The target was a type II toxin-antitoxin system RelE/ParE family toxin from Cystobacterineae.

Target sequence: MNHAPLYTVEFYEEANGSSPVFKWMTEELSPAQRRVVTAALEELVAPMGPDIAGTEFGKNLGGGVIELRLRQDAAQLLKRVGKPPREPHPEDMGEEILLRIFFHPHGRKRALVLHGYDKGRNPSMRHQQQQIAIAEARRVRFKQREKQRDKRAGKPRGGK

Starting nanobody (VHH), numbered sequentially along the chain: AVQLQASGGGFVQPGGSLRLSCAASGFTFSDYPMGWFRQAPGKEREFVSYISRRGSIKYYADSVKGRFTISRDNSKNTVYLQMNSLRAEDTATYYCAKIDNGYLGTSAKEVDYWGQGTQVTVSS

The two are predicted to dock like this:
Amino acid sequence: MNHAPLYTVEFYEEANGSSPVFKWMTEELSPAQRRVVTAALEELVAPMGPDIAGTEFGKNLGGGVIELRLRQDAAQLLKRVGKPPREPHPEDMGEEILLRIFFHPHGRKRALVLHGYDKGRNPSMRHQQQQIAIAEARRVRFKQREKQRDKRAGKPRGGK
Amino acid sequence: AVQLQASGGGFVQPGGSLRLSCAASGFTFSDYPMGWFRQAPGKEREFVSYISRRGSIKYYADSVKGRFTISRDNSKNTVYLQMNSLRAEDTATYYCAKIDNGYLGTSAKEVDYWGQGTQVTVSS
């Protein structure tokens, strides 16, 4: 059980090479939110991939997109999902987390992080649907680029 | 005591390759992310690459993407940096770094412990 193959976690990149998810993590999230997201990617997404949809942390949205759902205070989440920092960070105590992260499992144990957003800052259902649409569009663009790459490498795809 | 011993540096021509190794002791290696930084003379130490504790998440500075590959072997307590298509601009002392959990290790201030450096010189 402890030796099951892990998913490789990847971050979606725009055509120009920029990674909007990585920028969101480094520029928009608080330190506590960033620690929780990093822990969840390493300790939930990597071991489980799409199987996370069978847990309280995940939902299969269809179309190859899985939603990672992070809710509770940061310290509690860090205890539940993985290896805590060597010393506790006081700012994790009492910080409420309400984050959504969307990823696409693909290939041989790869998990592409498509998009993430802070639902606590805008909890409306309309905003949520807009964020899901972003993730879905990025998955489509990724599959298009993957198909072109495979074509150049001589790996024909079935055109269904 | 935490010890990080980097090795594998040397002199190489532009376009060449080197593989750096960093042997770790004094802590539970598989519990922590690791990284590589570099410092050229007269410059600040800058981020090169990051690898999560299980190796499932890897990240690279834009200047090295596509040329450098970070990896780790938790059974040997070692992190590696494969450097291909080397350029003169890659000349620096390279340091491995132990990063506390929850940090991305893109800033020197996020590094828990530094290793001994190994010199990489890319020159014709």

Every structure and outcome described here was predicted by computation, and none was measured.

The first variant carried G102Y in CDR3 of the binder, where the glycine had only grazed target residues R34, R35 and T38. It ranked far higher than the starting design and became the reference, the design on which further swaps were made and against which they were judged. The tyrosine lay against target R35, T38, A39, E43, L78, G82 and K83, and formed hydrogen bonds to E43 and the backbone of K83. The gain probably came from filling a largely vacant space between helical and loop residues of the target, with a ring to cover the surface and polar bonds to fix its position.

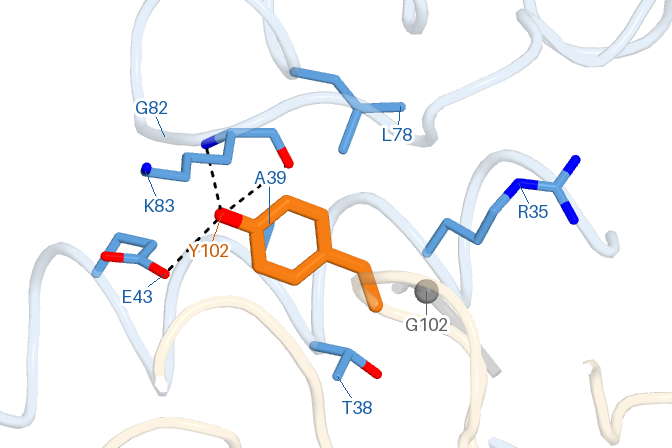
Binder swap G102Y among target R35, T38, A39, E43, L78, G82 and K83, with the old side chain in gray, the new one in orange and target residues in blue. In every panel, a dashed line is a polar contact in that particular model; only those that persist from model to model count as bonds in the text.

In CDR2, S52R replaced a serine that rested against target E42 and hydrogen-bonded to it. This swap was predicted to weaken binding greatly. The arginine formed a salt bridge with E42, but binder R54 lost both its packing and its backbone hydrogen bond to that glutamate. A long side chain may have crowded the arrangement of CDR2 around E42, costing more than the new charge pair returned.

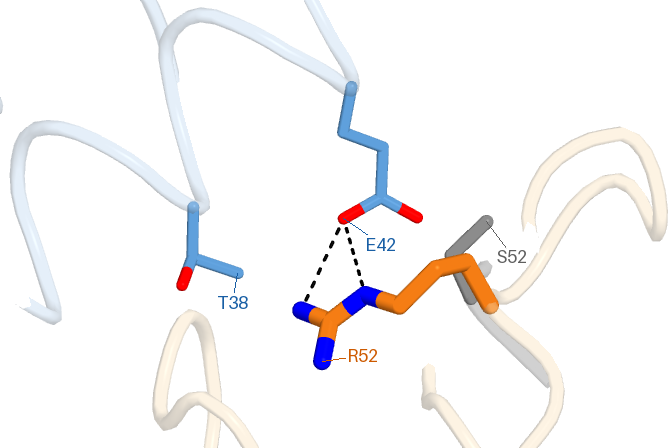
Binder swap S52R beside target T38 and E42.

Y102N put a short amide in place of the binder tyrosine that reached from target R35 and A39 to L78 and K83 and hydrogen-bonded to E43 and the K83 backbone. The variant ranked far lower than the reference. Asparagine made neither hydrogen bond and only brushed target R35, L78, K83, P84 and P85. It was apparently too short to span the space the ring had occupied.

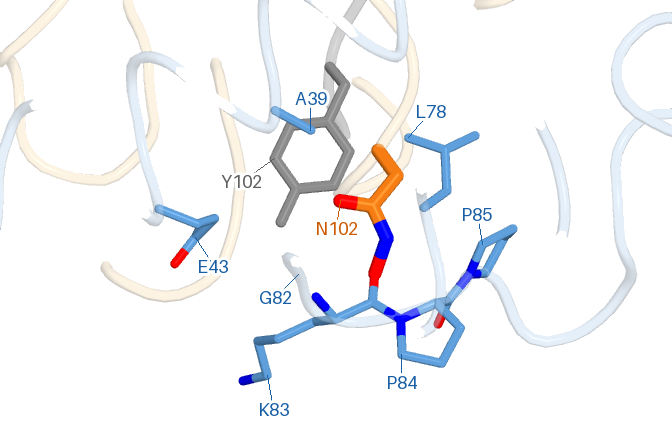
Binder swap Y102N with target A39, E43, L78 and G82 to P85.

Y113W enlarged a CDR3 aromatic residue that had only marginal contact with target R86. The swap was predicted to be tolerated, ranking about level with the reference, and was not carried forward. The tryptophan found no stable contact with the target, which suggested that this position lay too far toward the edge of the interface for a larger ring to matter.

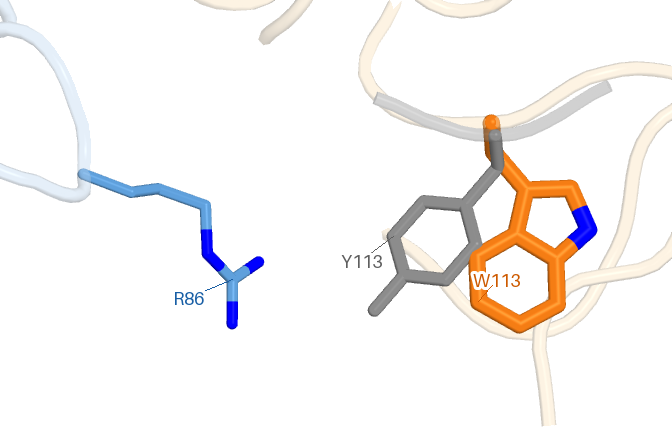
Binder swap Y113W and target R86.

With Y102Q, a flexible amide longer than asparagine replaced the binder ring that lay along target R35, T38 and A39 and bonded to E43 and the K83 backbone. In silico, the variant underperformed the reference by a wide margin. Glutamine retained the contact with R35 and the hydrogen bond to the K83 backbone, but lost the bond to E43 and the rest of the packing. Reaching a polar partner therefore seemed insufficient without the broad surface of a ring.

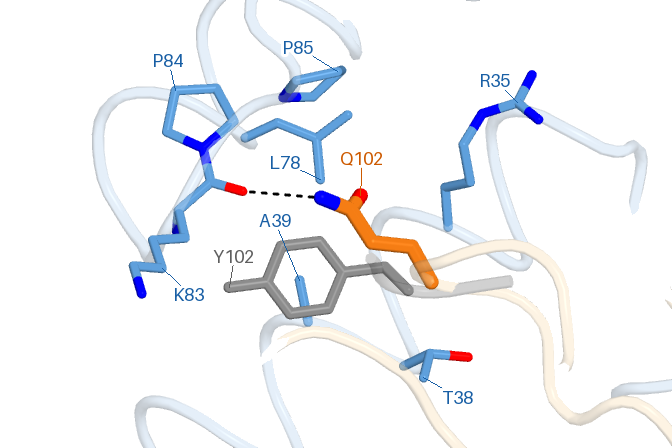
Binder swap Y102Q among target R35, T38, A39, L78 and K83 to P85.

Y102F removed only the hydroxyl from the same binder tyrosine, which combined extensive packing with hydrogen bonds to target E43 and K83. The change was predicted to impair binding. Phenylalanine still lay against target R35, A39, L78, G82 and K83 and also met P84 and P85, but the hydrogen bonds and the packing with T38 and E43 were gone. Because the penalty was smaller than for either amide, the ring probably supplied part of the benefit and the hydroxyl a further part.

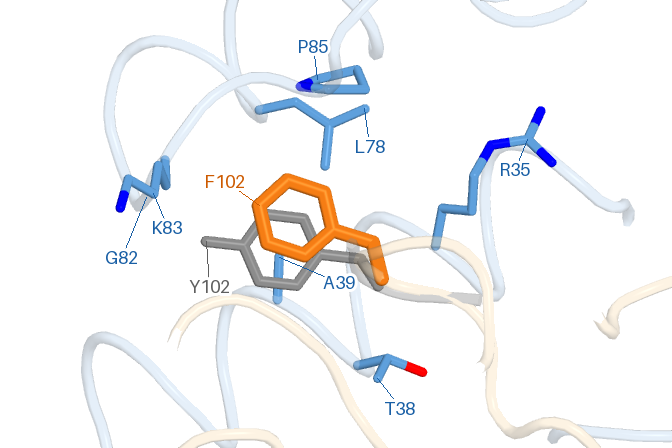
Binder swap Y102F among target R35, T38, A39, L78, G82, K83 and P85.

Nearby in CDR3, L104Y exchanged a leucine that leaned on target R34 for tyrosine. This variant ranked lower than the reference. The new ring kept R34 and reached target T26, while binder Y102 lost its packing and hydrogen bond with target E43, and binder D100 came away from target P85. Accommodating the larger residue may have shifted CDR3 enough to disturb a more valuable neighbor.

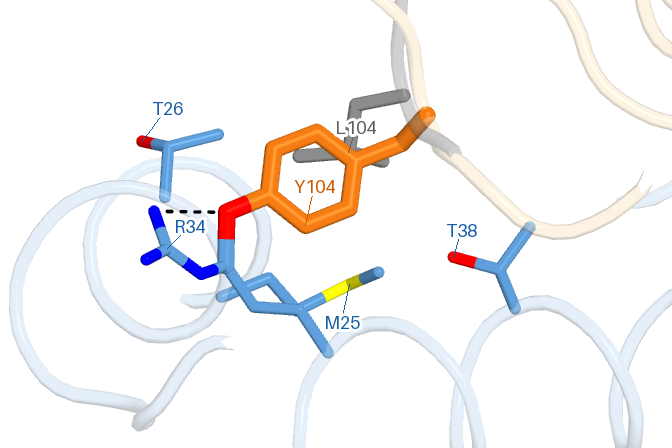
Binder swap L104Y with target M25, T26, R34 and T38.

R53Y altered a CDR2 arginine that lay against target E42 and formed a salt bridge with E43. Binding was predicted to be severely impaired. The tyrosine touched target E42 and K83 but could not replace the salt bridge, and binder D31 and D100 lost their packing with target K83 and P85, respectively. A positive charge appeared to suit this acidic stretch of helix much better than a neutral ring.

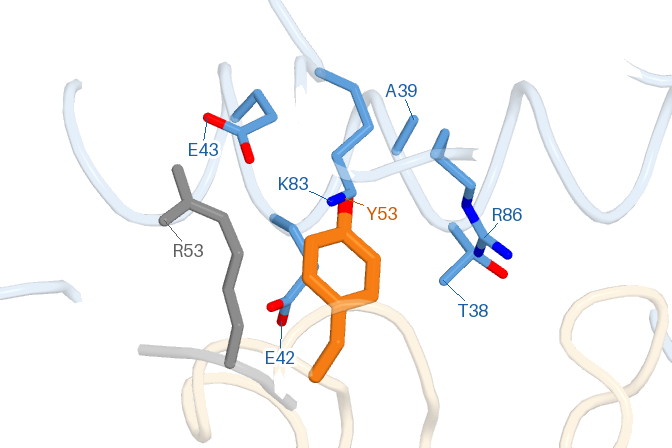
Binder swap R53Y with target T38, A39, E42, E43, K83 and R86.

S52N introduced a modestly larger polar residue where the binder serine hydrogen-bonded to target E42. The variant underperformed the reference in silico. Asparagine remained in contact with E42 without that bond, and although binder R53 gained a salt bridge to E42, binder R54 lost its packing and backbone hydrogen bond there. The same R54 losses had accompanied S52R, suggesting that the small serine allowed the loop to fit closely around the glutamate.

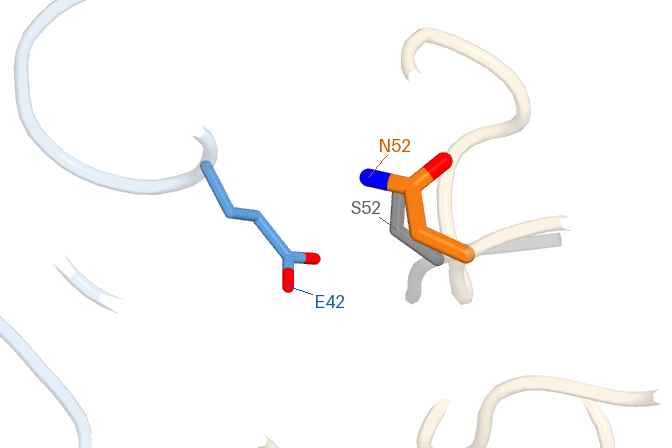
Binder swap S52N beside target E42.

I57N placed a polar side chain of similar size where a CDR2 isoleucine nestled against target V9, F11, L41 and E42. The swap was predicted to be damaging. Of those partners, asparagine retained only V9, and farther away binder D112 lost a salt bridge with target R86. The patch around V9, F11 and L41 was hydrophobic, so an amide there probably gave up favorable interactions with water for little in return.

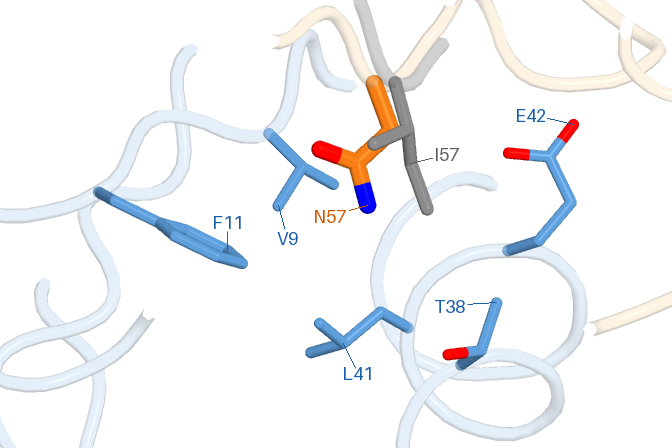
Binder swap I57N with target V9, F11, T38, L41 and E42.

Y102D introduced a negative charge in place of the binder tyrosine, whose partners included basic R35 and K83 and acidic E43 on the target. Relative to the reference, it ranked far lower. The aspartate formed salt bridges with target K83 and R86, but the tyrosine's packing and hydrogen bonds disappeared, and binder D31 lost its own salt bridge to K83. The new charge pairs, gained partly at the expense of an existing one, seemed a poor substitute for filling the site.

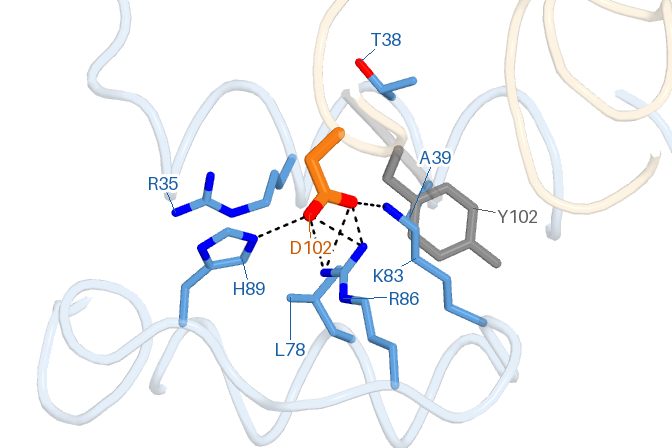
Binder swap Y102D with target R35, T38, A39, L78, K83, R86 and H89.

Y102W substituted a larger aromatic residue for the tyrosine held between target R35, A39, E43, L78 and K83. This swap was predicted to weaken binding. Tryptophan preserved the packing with target R35, A39, L78, G82 and K83, but lost that with T38 and E43 and made neither hydrogen bond. Like phenylalanine, it cost less than asparagine, glutamine or aspartate, consistent with a site that rewarded a ring and rewarded it most when a suitably placed hydroxyl came with it.

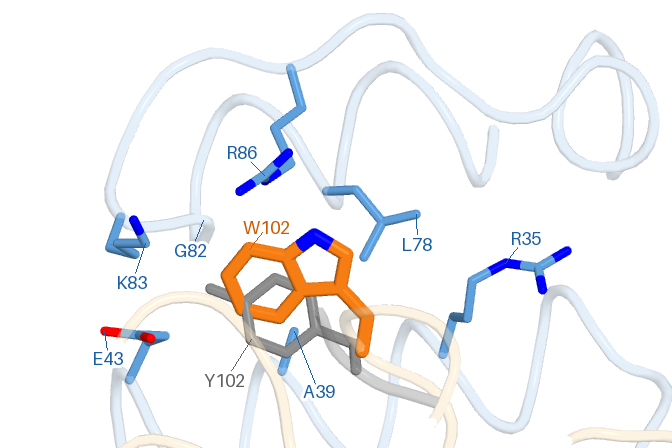
Binder swap Y102W among target R35, A39, E43, L78, G82, K83 and R86.

S56W added bulk at a CDR2 serine whose backbone hydrogen-bonded to the backbone of V9, in a target strand. The variant underperformed heavily in silico. The backbone bond survived and the tryptophan met target P5, L6 and A46, while binder R54 lost its contact with L6 and binder D100 its contact with target P85. The ring may have displaced R54, although the contacts did not fully explain so large a penalty.

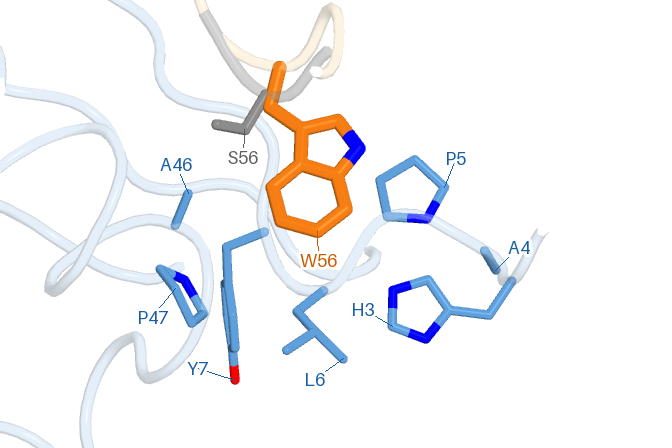
Binder swap S56W with target H3 to Y7, A46 and P47.

I57V trimmed one carbon from the binder isoleucine that touched target V9, F11, L41 and E42. The ranking was essentially unchanged, and the reference kept its isoleucine. Valine no longer reached E42 but still covered V9, F11 and L41. Taken with I57N, this suggested that hydrophobic contact with that patch mattered more than the exact length of the side chain.

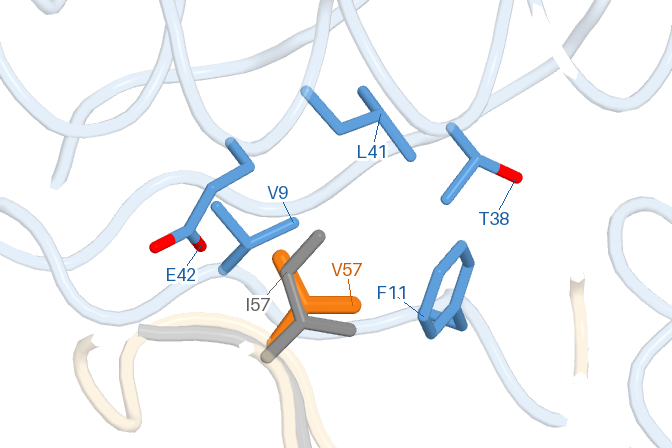
Binder swap I57V with target V9, F11, T38, L41 and E42.

L104I moved the branch point of the CDR3 leucine that rested on target R34, leaving its size the same. The swap was predicted to improve binding, and this variant, which also carried G102Y, became the reference. Isoleucine contacted target F22, R34 and T38 and made a backbone hydrogen bond to R34. Binder D100 also gained a salt bridge with target R35 and a hydrogen bond to H89, though binder I57 lost contact with target L41. Branching close to the backbone may have settled CDR3 against the helix without the disturbance seen with the bulkier tyrosine.

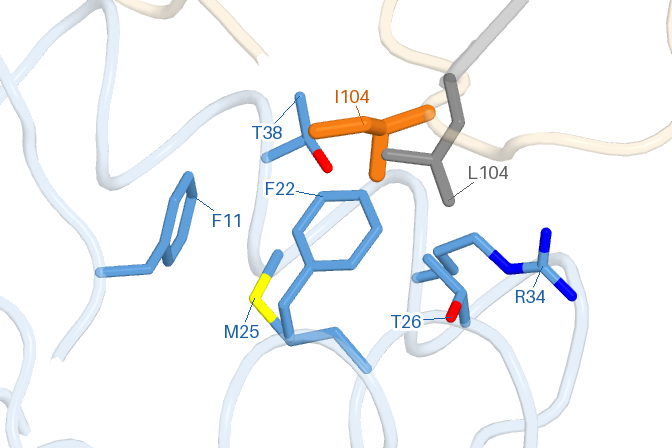
Binder swap L104I with target F11, F22, M25, T26, R34 and T38.

On this background, Y103G removed a CDR3 side chain that lay across target P31, R34 and R35. The variant ranked lower than the new reference. Glycine only skimmed target R35 and T38, and binder I104 lost its backbone hydrogen bond to R34 and its contact with T38. The tyrosine probably contributed both by covering the helix and by steadying a loop that glycine made more flexible.

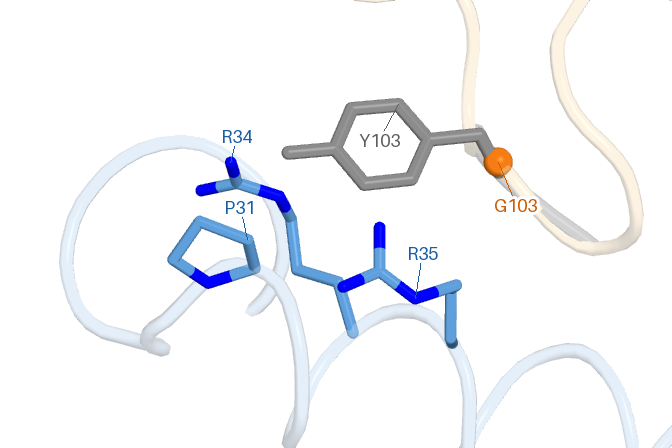
Binder swap Y103G beside target P31, R34 and R35.

The best design overall was G102Y/L104I, which ranked far higher than the starting nanobody and had a confidently predicted interface.

Final sequence: AVQLQASGGGFVQPGGSLRLSCAASGFTFSDYPMGWFRQAPGKEREFVSYISRRGSIKYYADSVKGRFTISRDNSKNTVYLQMNSLRAEDTATYYCAKIDNYYIGTSAKEVDYWGQGTQVTVSS

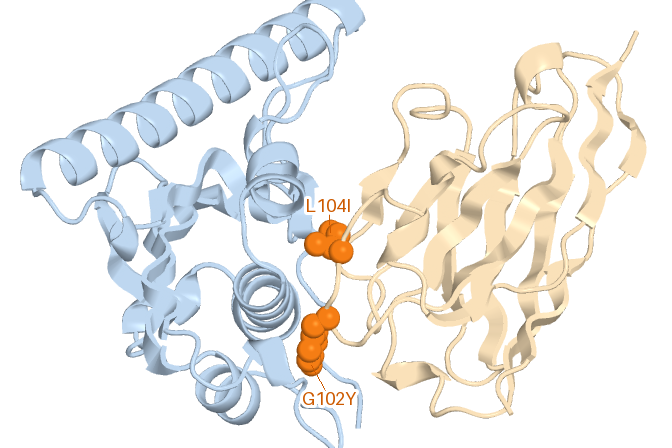
The whole final complex, with the target in pale blue, the binder in pale orange and the side chains of binder Y102 and I104 as orange spheres.

The predictions favored a binder that engaged the helical target surface from R34 to E43 with both CDR3 and CDR2. The main gain came from tyrosine at binder position 102, which filled the space between that helix and target G82 and K83 while hydrogen-bonding to E43 and the K83 backbone. Other aromatic residues ranked lower there, and glycine, amides and aspartate far lower. Beside it, binder Y103 was preferred to glycine over target P31, R34 and R35, and binder I104, against target F22, R34 and T38, was preferred to leucine or tyrosine. Binder D31, K65, D100 and E110 formed salt bridges with target K83, E13, R35 and R34, respectively, but no swap tested their importance.

In CDR2, the predictions favored a small hydrogen-bonding serine at position 52 facing target E42, a positively charged arginine at 53 for target E43, and a branched hydrophobic residue, isoleucine or valine, at 57 against target V9 and F11. Serine sufficed at binder position 56, which paired with the target strand through its backbone. They disfavored added bulk at binder positions 52, 56 and 104, a neutral ring at 53, a polar amide at 57 and loss of the rings at 102 and 103, and they generally did not reward a new contact or salt bridge that came at the cost of a neighbor's hold on target E42 or E43.